Researcher: The surface in question is a patch of helices and neighbouring loops on RuvC, the crossover junction endodeoxyribonuclease of a Paracoccaceae bacterium. The binder is a nanobody, numbered sequentially along its chain.

Target: MKIIGIDPGLTKTGWGIIEARGQNYTYIDCGVIAPRETDISKKLLTIFTKLTDVIEDFKPETAAVEKTFINKDAANSLKLGYAGAMALLAPSKAGLEVSQYAPNTIKNAVVGLGHATKDQVEYMIRAQLKGFQNKGHDSTDALAIALTHSLLSPQINIQISCN

Starting nanobody: QVQLQESGGGLVQAGGSLRLSCAASGRNISVAIMGWYRQAPGKERELVATIYVNGHILYADSVRGRFTIARDNAKNTVYLQMNSLNPEDTAVYYCNALVLDLATGEYRLYWGQGTQVTVSS

Computed backbone of the complex, before any changes:
């Protein structure tokens, strides 16, 4: 099963594509969307359009997105929420089932430590994804989201267990 | 609420073997990601081995080929067989479980209390 993981961000949105076949996890590709526009609505259009292009190019079967959450900085939380909405909308428009995972869940599934460092996450991604190519932290975080989905999703694991 | 209880630690000579057990209660381990971690004095807690719901297993490089993780769903217990032990394996060993909380729909991480393993030279 081909999975896209999306790490939403208004400044940088990471995406990563993996293949999960049984207990084998393979790196396909990853990248970062960094809008150059200053206007927020144009940034969101760029994020949506580029994610749609990635989905059309790689044709993943399911999507996983890191949940955004509200903190004391309400303005920053809103901006992250806008990017998160584009990360949900693009795969949904393509007809994909979309799952969301909390940041701590992703770290716990990949590393087993809820506050794992980016280096620890990268180490575990390299250990589990055949052919992994590091293209920076944002895209590595997106691959971690995709891997989490392949490890936790009942949809993927039900196919393996039931038949 | 998930509870985890480790046992089987102790003192062993270099080259020896130990089997650790992690008994779980409150949920079936068949629906959990189960793991073994260790913390040596003055060091951060580190992964030893993880077994996923689908049976995928991951080992730390330092223990690959010497340690084996296994689970027994009927006994709701996860094991760590440790062979060819050396003094660098001396640490407190912890079991953990990542489980979906059915009430909230969120995953929660549970830890055991730990069991001491000491390898003498």
């Amino acid at each position: 099963m081909k999975i896209i993981g999306i790490d939403p961000g208004l400044t940088k949105t990471g995406w990563g594509i993996i293949e999960a076949r049984g207990q084998n996890y393979t790196y396909i590709d990853c990248g970062v969307i960094a809008p150059r526009e200053t206007d927020i609505s144009k940034k969101l259009l760029t994020i949506f359009t580029k994610l749609t292009d990635v989905i059309e190019d790689f044709k993943p079967e399911t999507a996983a997105v890191e949940k955004t959450f509200i903190n004391k900085d309400a303005a920053n939380s809103l901006k992250l929420g806008y990017a998160g909405a584009m990360a949900l909308l693009a795969p949904s428009k393509a007809g994909l089932e979309v799952s969301q995972y909390a940041p701590n869940t992703i770290k716990n599934a990949v590393v087993g430590l809820g506050h794992a460092t980016k280096d620890q996450v990268e180490y575990m991604i390299r250990a589990q994804l055949k052919g992994f190519q590091n293209k920076g932290h944002d895209s590595t975080d997106a691959l971690a989201i995709a891997l989490t989905h392949s490890l936790l999703s009942p949809q993927i694991n039900i196919q393996i267990s039931c038949n | 609420q998930v509870q985890l209880q480790e046992s089987g630690g102790g003192l062993v000579q270099a080259g020896g073997s130990l089997r650790l057990s992690c008994a779980a209660s409150g949920r079936n381990i068949s629906v959990a990601i189960m793991g073994w971690y260790r913390q040596a004095p003055g060091k951060e807690r580190e992964l030893v081995a993880t077994i996923y719901v689908n049976g995928h297993i991951l080992y730390a490089d330092s223990v690959r080929g010497r340690f084996t993780i296994a689970r027994d769903n009927a006994k709701n217990t996860v094991y760590l067989q440790m062979n060819s032990l050396n003094p660098e394996d001396t640490a407190v060993y912890y079991c953990n479980a990542l489980v979906l909380d059915l009430a909230t729909g969120e995953y929660r991480l549970y830890w055991g209390q730990g069991t001491q393993v000491t390898v003498s030279s």

Modeller: All structures here are computed, and every verdict on binding comes from a prediction, with nothing measured. CDR2 lies against target Q23, Y25, Q128 and L151, while CDR3 covers target T105, N108 and A109. Each candidate is compared with the baseline, the best design so far.

Researcher: What does N54R/I57T/L100K do?

Modeller: It is predicted to strengthen binding and becomes the baseline. In CDR2, N54 hydrogen-bonds to target Q23 and Y25. The longer arginine keeps the Q23 bond and adds bonds to target N157 and the backbone of G22, S150 and I156. Positions 57 and 100 make no lasting contact, so R54 is the likeliest contributor, though it isn't isolated.

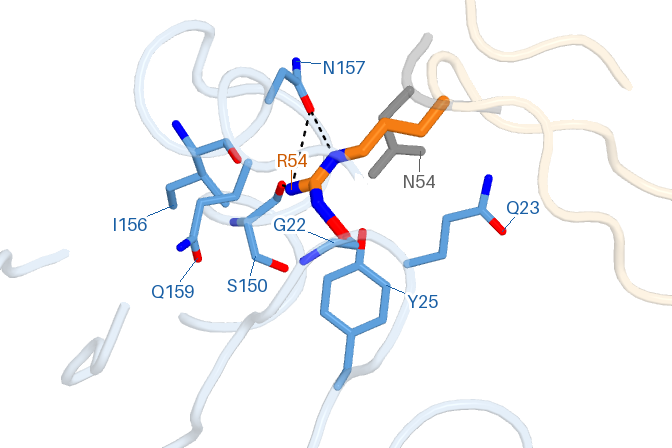
N54R near target G22, Q23 and S150, with the old side chain gray, the new one orange and target residues blue. Each close-up shows one of several predicted models, with close polar atoms joined by dashes; the text counts only contacts that most of the models share.

Researcher: And L109I, in CDR3?

Modeller: That is a much poorer predicted binder. L109 rests against target N108, and with isoleucine no reliable binding arrangement emerges. Branching nearer the backbone may fit badly in this setting.

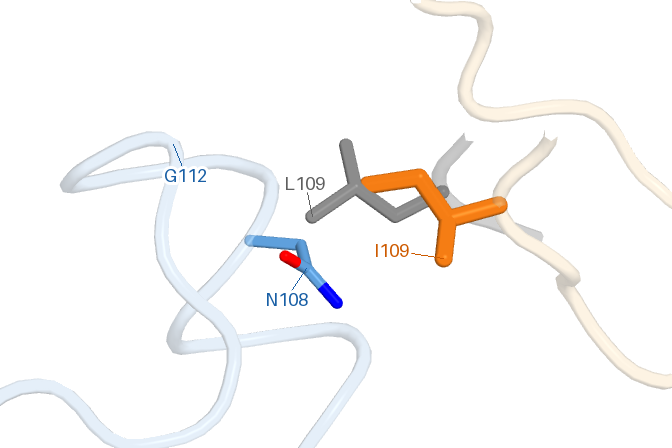
L109I beside target N108 and G112.

Researcher: What about R108Y/L109I?

Modeller: Predicted binding weakens sharply, with no dependable pose. Binder R108 has no steady contact to lose, and tyrosine there fails to offset L109I.

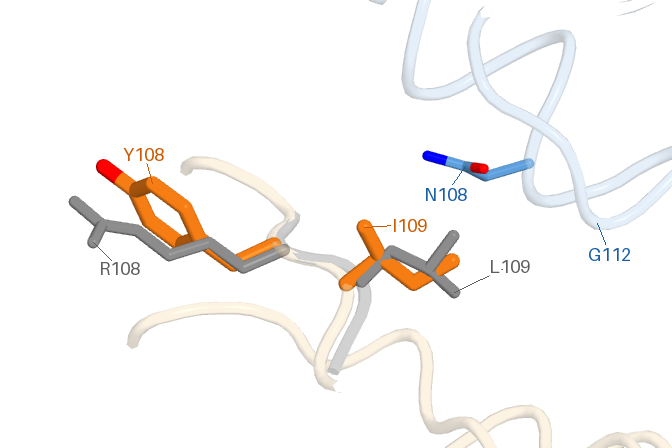
R108Y/L109I beside target N108 and G112.

Researcher: How does Y52W/L58I fare in CDR2?

Modeller: It is predicted to be very damaging. Y52 hydrogen-bonds to target Q128 and touches L151, while L58 lies against target M124, A127 and Q128. A larger ring and a reshaped neighbour may disturb that fit, and the placement becomes uncertain.

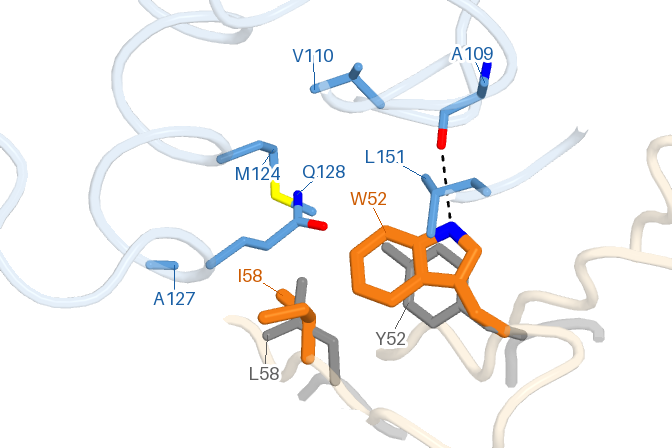
Y52W/L58I near target M124, Q128 and L151.

Researcher: And L58F/L98R/Y107M?

Modeller: This candidate is predicted to weaken binding greatly, leaving no trustworthy pose. It enlarges L58, puts charge where CDR3's L98 meets target N108 and A109, and removes the Y107 ring from target T105 and L152. Any of these could be responsible.

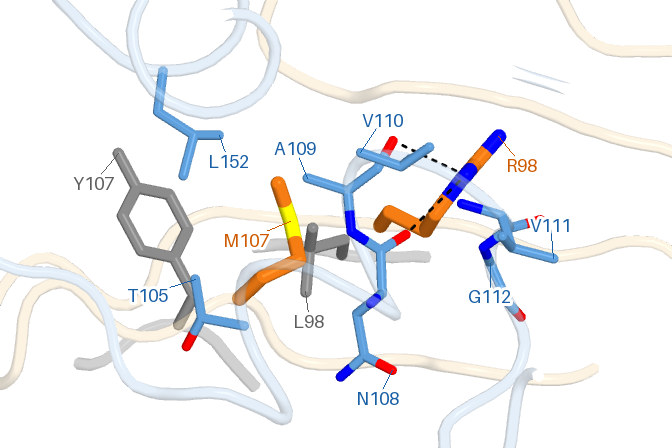
L98R/Y107M near target T105, A109 and L152.

Researcher: What about the single CDR2 replacement H56R?

Modeller: It is a far poorer predicted binder. H56 sits against target Q23 and Y25, whereas the arginine variant finds no convincing position. A compact ring may suit that spot better than a long, charged chain.

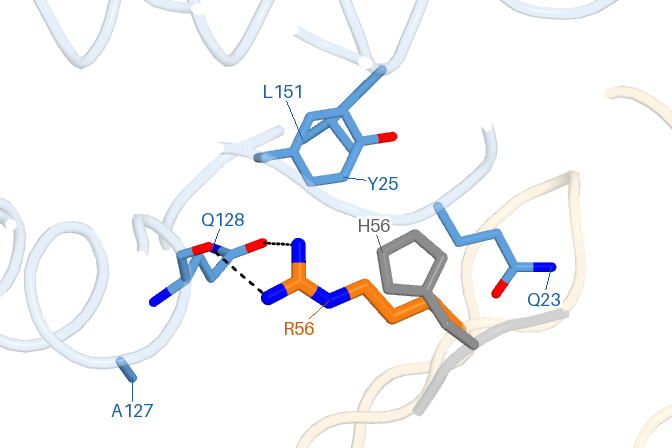
H56R beside target Q23 and Y25.

Researcher: And L98K/Y107F/L109I, all in CDR3?

Modeller: The prediction is severely weakened binding, without a reliable pose. Lysine puts charge by target A109, and phenylalanine lacks the hydroxyl of Y107, which bonds to the target L152 backbone. But L109I alone is already damaging on this baseline, so the others cannot be judged.

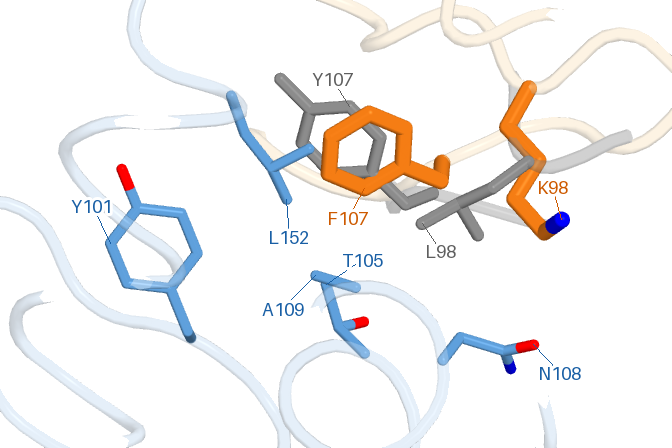
L98K/Y107F near target T105, A109 and L152.

Researcher: What happens with Y52Q/Y107W?

Modeller: It is a poorer predicted binder. Glutamine keeps the hydrogen bond to target Q128 and the contact with L151. Tryptophan still covers target T105 and L152 but loses the backbone bond, and binder H56 leaves target Y25. Those losses may explain the decline.

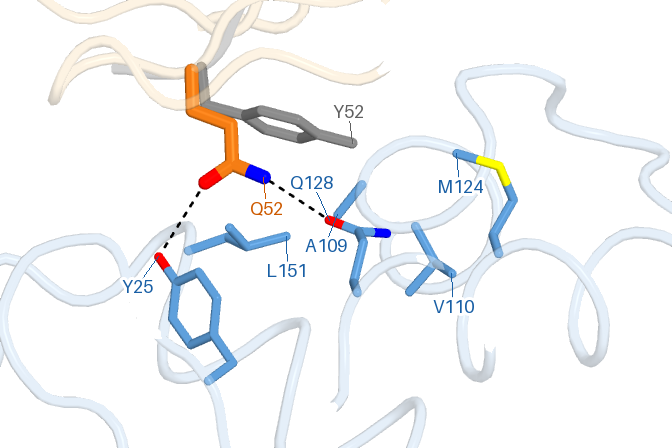
Y52Q near target Q128 and L151.

Researcher: And N96V/L109I in CDR3?

Modeller: The pair is predicted to be advantageous and joins the baseline. N96 gives up its hydrogen bond to the target G112 backbone, and the pose shifts so that V96, I109 and binder I33 all touch target L113. Binder Y37 now bonds to the backbone of target L113 instead of V111, and binder T50 to that of G112. Since L109I alone is damaging, N96V changes its effect, plausibly by completing a nonpolar cluster around that target leucine.

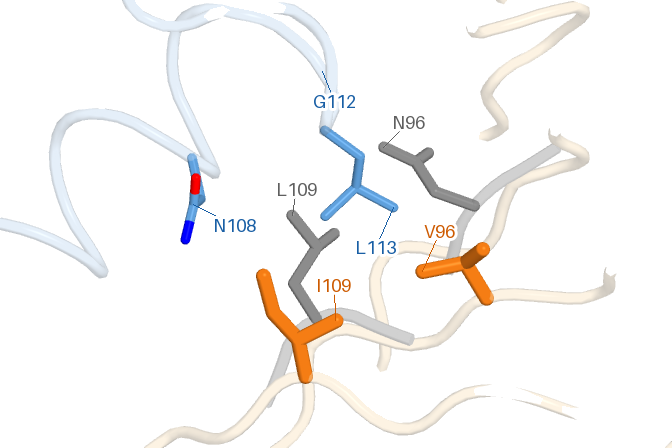
N96V/L109I near target N108, G112 and L113.

Researcher: What does I33T/T50D/Y52I do?

Modeller: Predicted binding falls steeply, and no pose is dependable. CDR1's I33 contacts target A109, L113 and L152, which threonine would probably cover less well. Aspartate brings charge near target G112, and isoleucine cannot reproduce the bonds Y52 now makes to the target backbone at A109, V110 and G112.

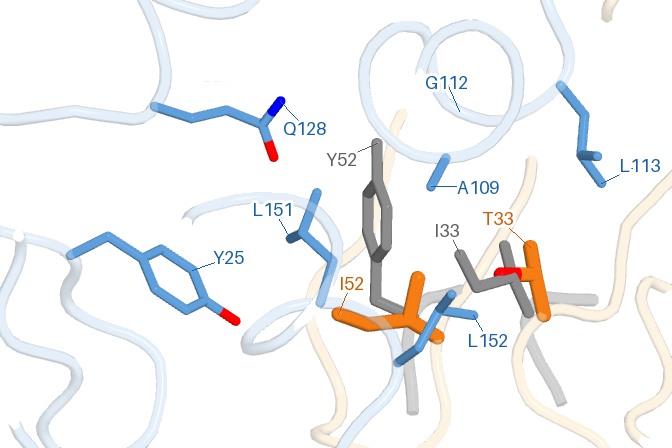
I33T/Y52I near target A109, L113 and L151, with the variant overlaid on the earlier pose.

Researcher: How about R54M/Y107W?

Modeller: It is predicted to be highly damaging, with the placement unresolved. Methionine cannot donate arginine's hydrogen bonds to the target backbone at G22, S150 and S153. Tryptophan adds bulk where Y107 meets target Y101, T105 and L152, so blame may be shared.

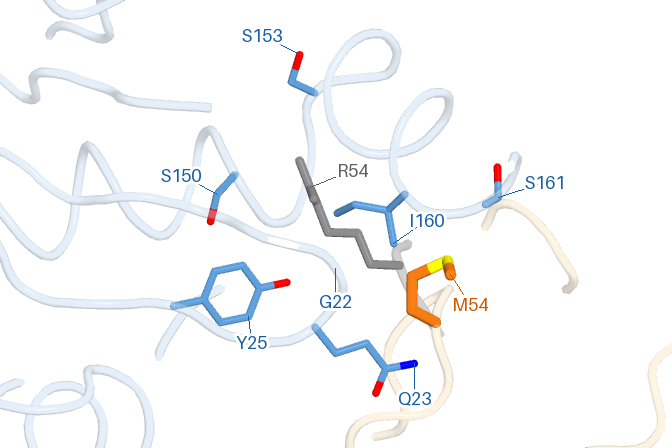
R54M near target G22, S150 and S153.

Researcher: And T50Q/Y52D/I109N?

Modeller: This is a much poorer predicted binder, lacking a credible pose. It lengthens T50 beside target G112, swaps the Y52 ring for a short acid, and puts an amide against target L113. Losing nonpolar surface is a plausible cause.

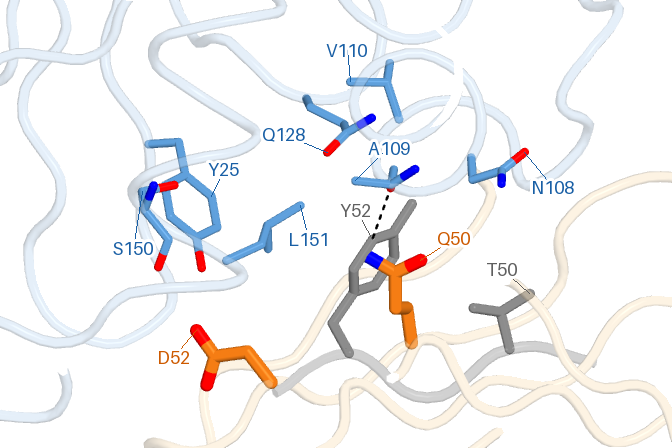
T50Q/Y52D near target A109, V110 and L151.

Researcher: What about Y52F/I109V?

Modeller: It is predicted to weaken binding greatly. F52 still touches target L151, but its position's backbone hydrogen bonds are all gone. The shorter V109 keeps target L113 and loses N108. This suggests the tyrosine hydroxyl matters, although valine may contribute.

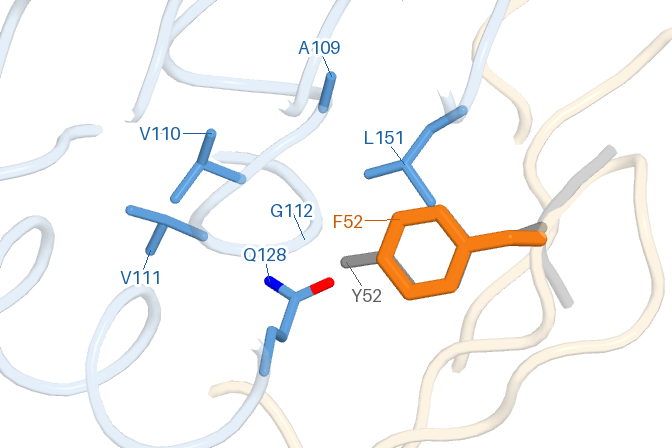
Y52F near target A109, G112 and L151.

Researcher: And Y52N/V53H/L98P?

Modeller: A large loss of binding is predicted, with no settled pose. Asparagine lacks tyrosine's reach, histidine may crowd target L152, S153 and P154 where V53 rests, and proline could distort CDR3 beside target L113. Their effects cannot be separated.

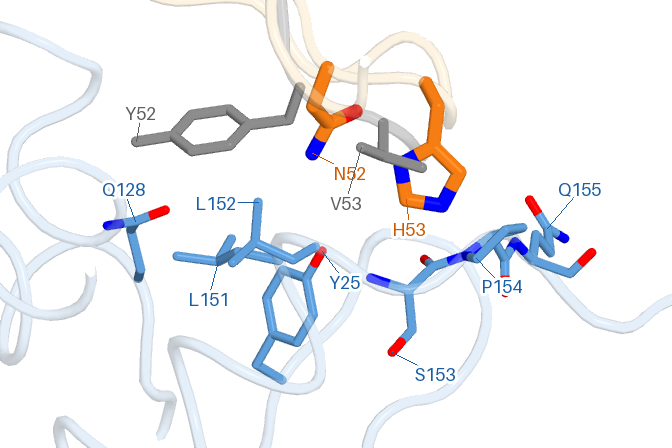
Y52N/V53H near target L151, L152 and P154, with the variant overlaid on the earlier pose.

Researcher: How does I33F/Y107M fare?

Modeller: It is predicted to be very damaging, and its placement is unreliable. Both original side chains touch target L152. Phenylalanine may be too bulky between that residue and target L113, while methionine lacks tyrosine's flat face.

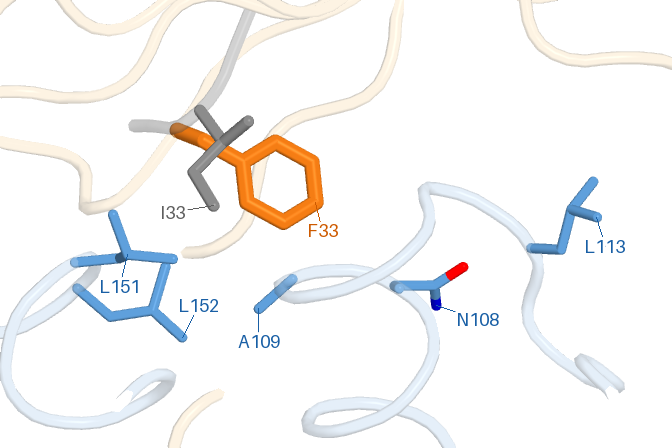
I33F near target A109, L113 and L152.

Researcher: And R54W?

Modeller: Tryptophan makes a far poorer predicted binder, with no convincing pose. This isolates position 54, and suggests that a rigid ring cannot replace arginine's flexible reach to the target backbone at G22, S150 and S153.

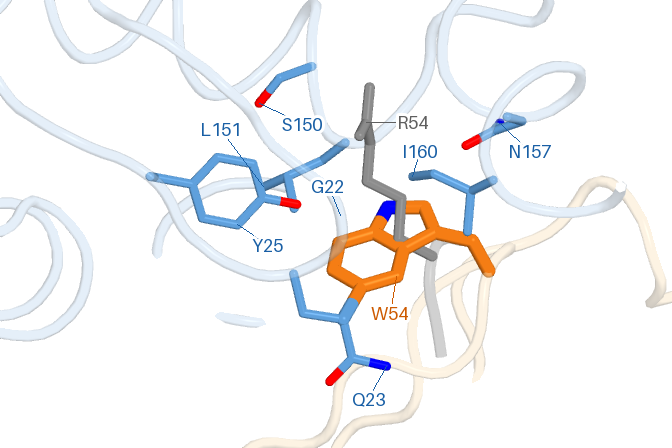
R54W near target G22, Q23 and S150.

Researcher: What does G35S do in CDR1?

Modeller: It is predicted to weaken binding. G35 only grazes target L113, and serine makes no lasting contact. Binder I33 loses target L113 and binder T50 loses target G112, so glycine may leave room for that loop to settle.

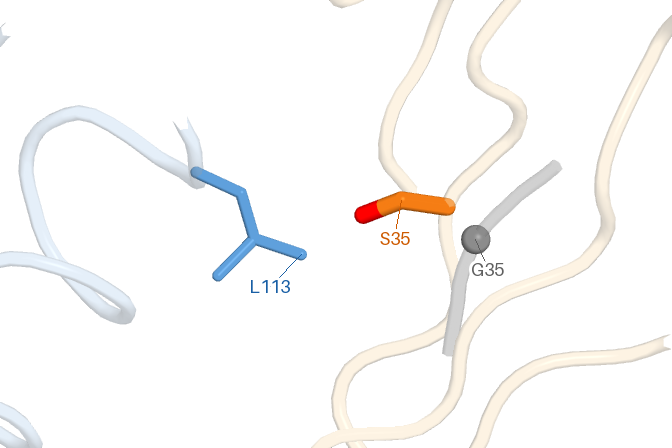
G35S beside target L113.

Researcher: And I29F, also in CDR1?

Modeller: This is a better predicted binder and becomes the baseline. Neither side chain steadily touches the target, so the contacts offer no direct explanation. CDR1 may settle differently: binder A32 gains contact with target L152, although binder I33 loses target A109.

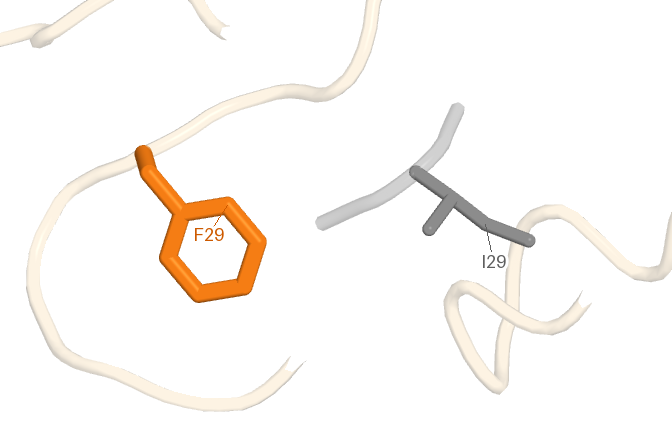
I29F with the earlier binder overlaid on the variant's pose and no target residue near enough to draw.

Researcher: Which design comes out best overall?

Modeller: The one carrying I29F/N54R/I57T/N96V/L100K/L109I, a far better predicted binder than the start, with a confidently modelled interface.

Final nanobody: QVQLQESGGGLVQAGGSLRLSCAASGRNFSVAIMGWYRQAPGKERELVATIYVRGHTLYADSVRGRFTIARDNAKNTVYLQMNSLNPEDTAVYYCVALVKDLATGEYRIYWGQGTQVTVSS

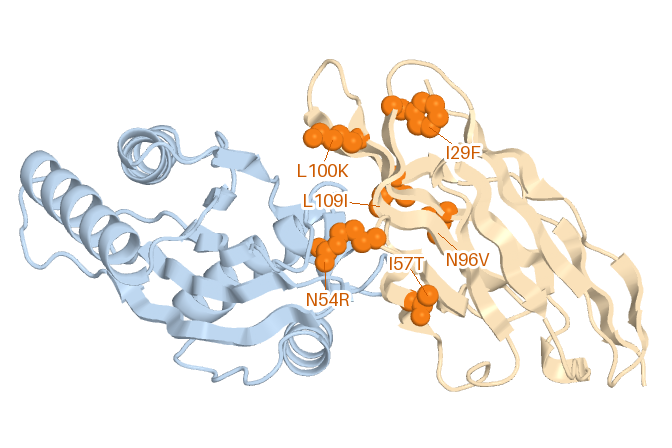
The final complex, with the target pale blue, the binder pale orange and side chains that differ from the start as orange spheres.

Researcher: So what does this target want from a binder?

Modeller: The predictions favor aliphatic side chains around target L113, supplied by binder I33, V96, L98 and I109, with glycine leaving space at binder position 35. They favor hydrogen bonds to exposed target backbone: Y37 to L113, T50 to G112, Y52 to A109 and G112, and R54 to G22 and S150. At the edges, the best design keeps H56 by target Q128, L58 on target M124, Y107 against target Y101, T105 and L152, and a salt bridge from E106 to target K67.

They disfavor tryptophan at binder position 54, arginine at 56, serine at 35, and isoleucine at 109 without valine at 96. Every candidate replacing Y52 or Y107, or putting charge at 98, also fares worse, though always alongside other replacements. The favored pattern is a snug nonpolar cluster bordered by hydrogen-bond donors that reach the target's backbone.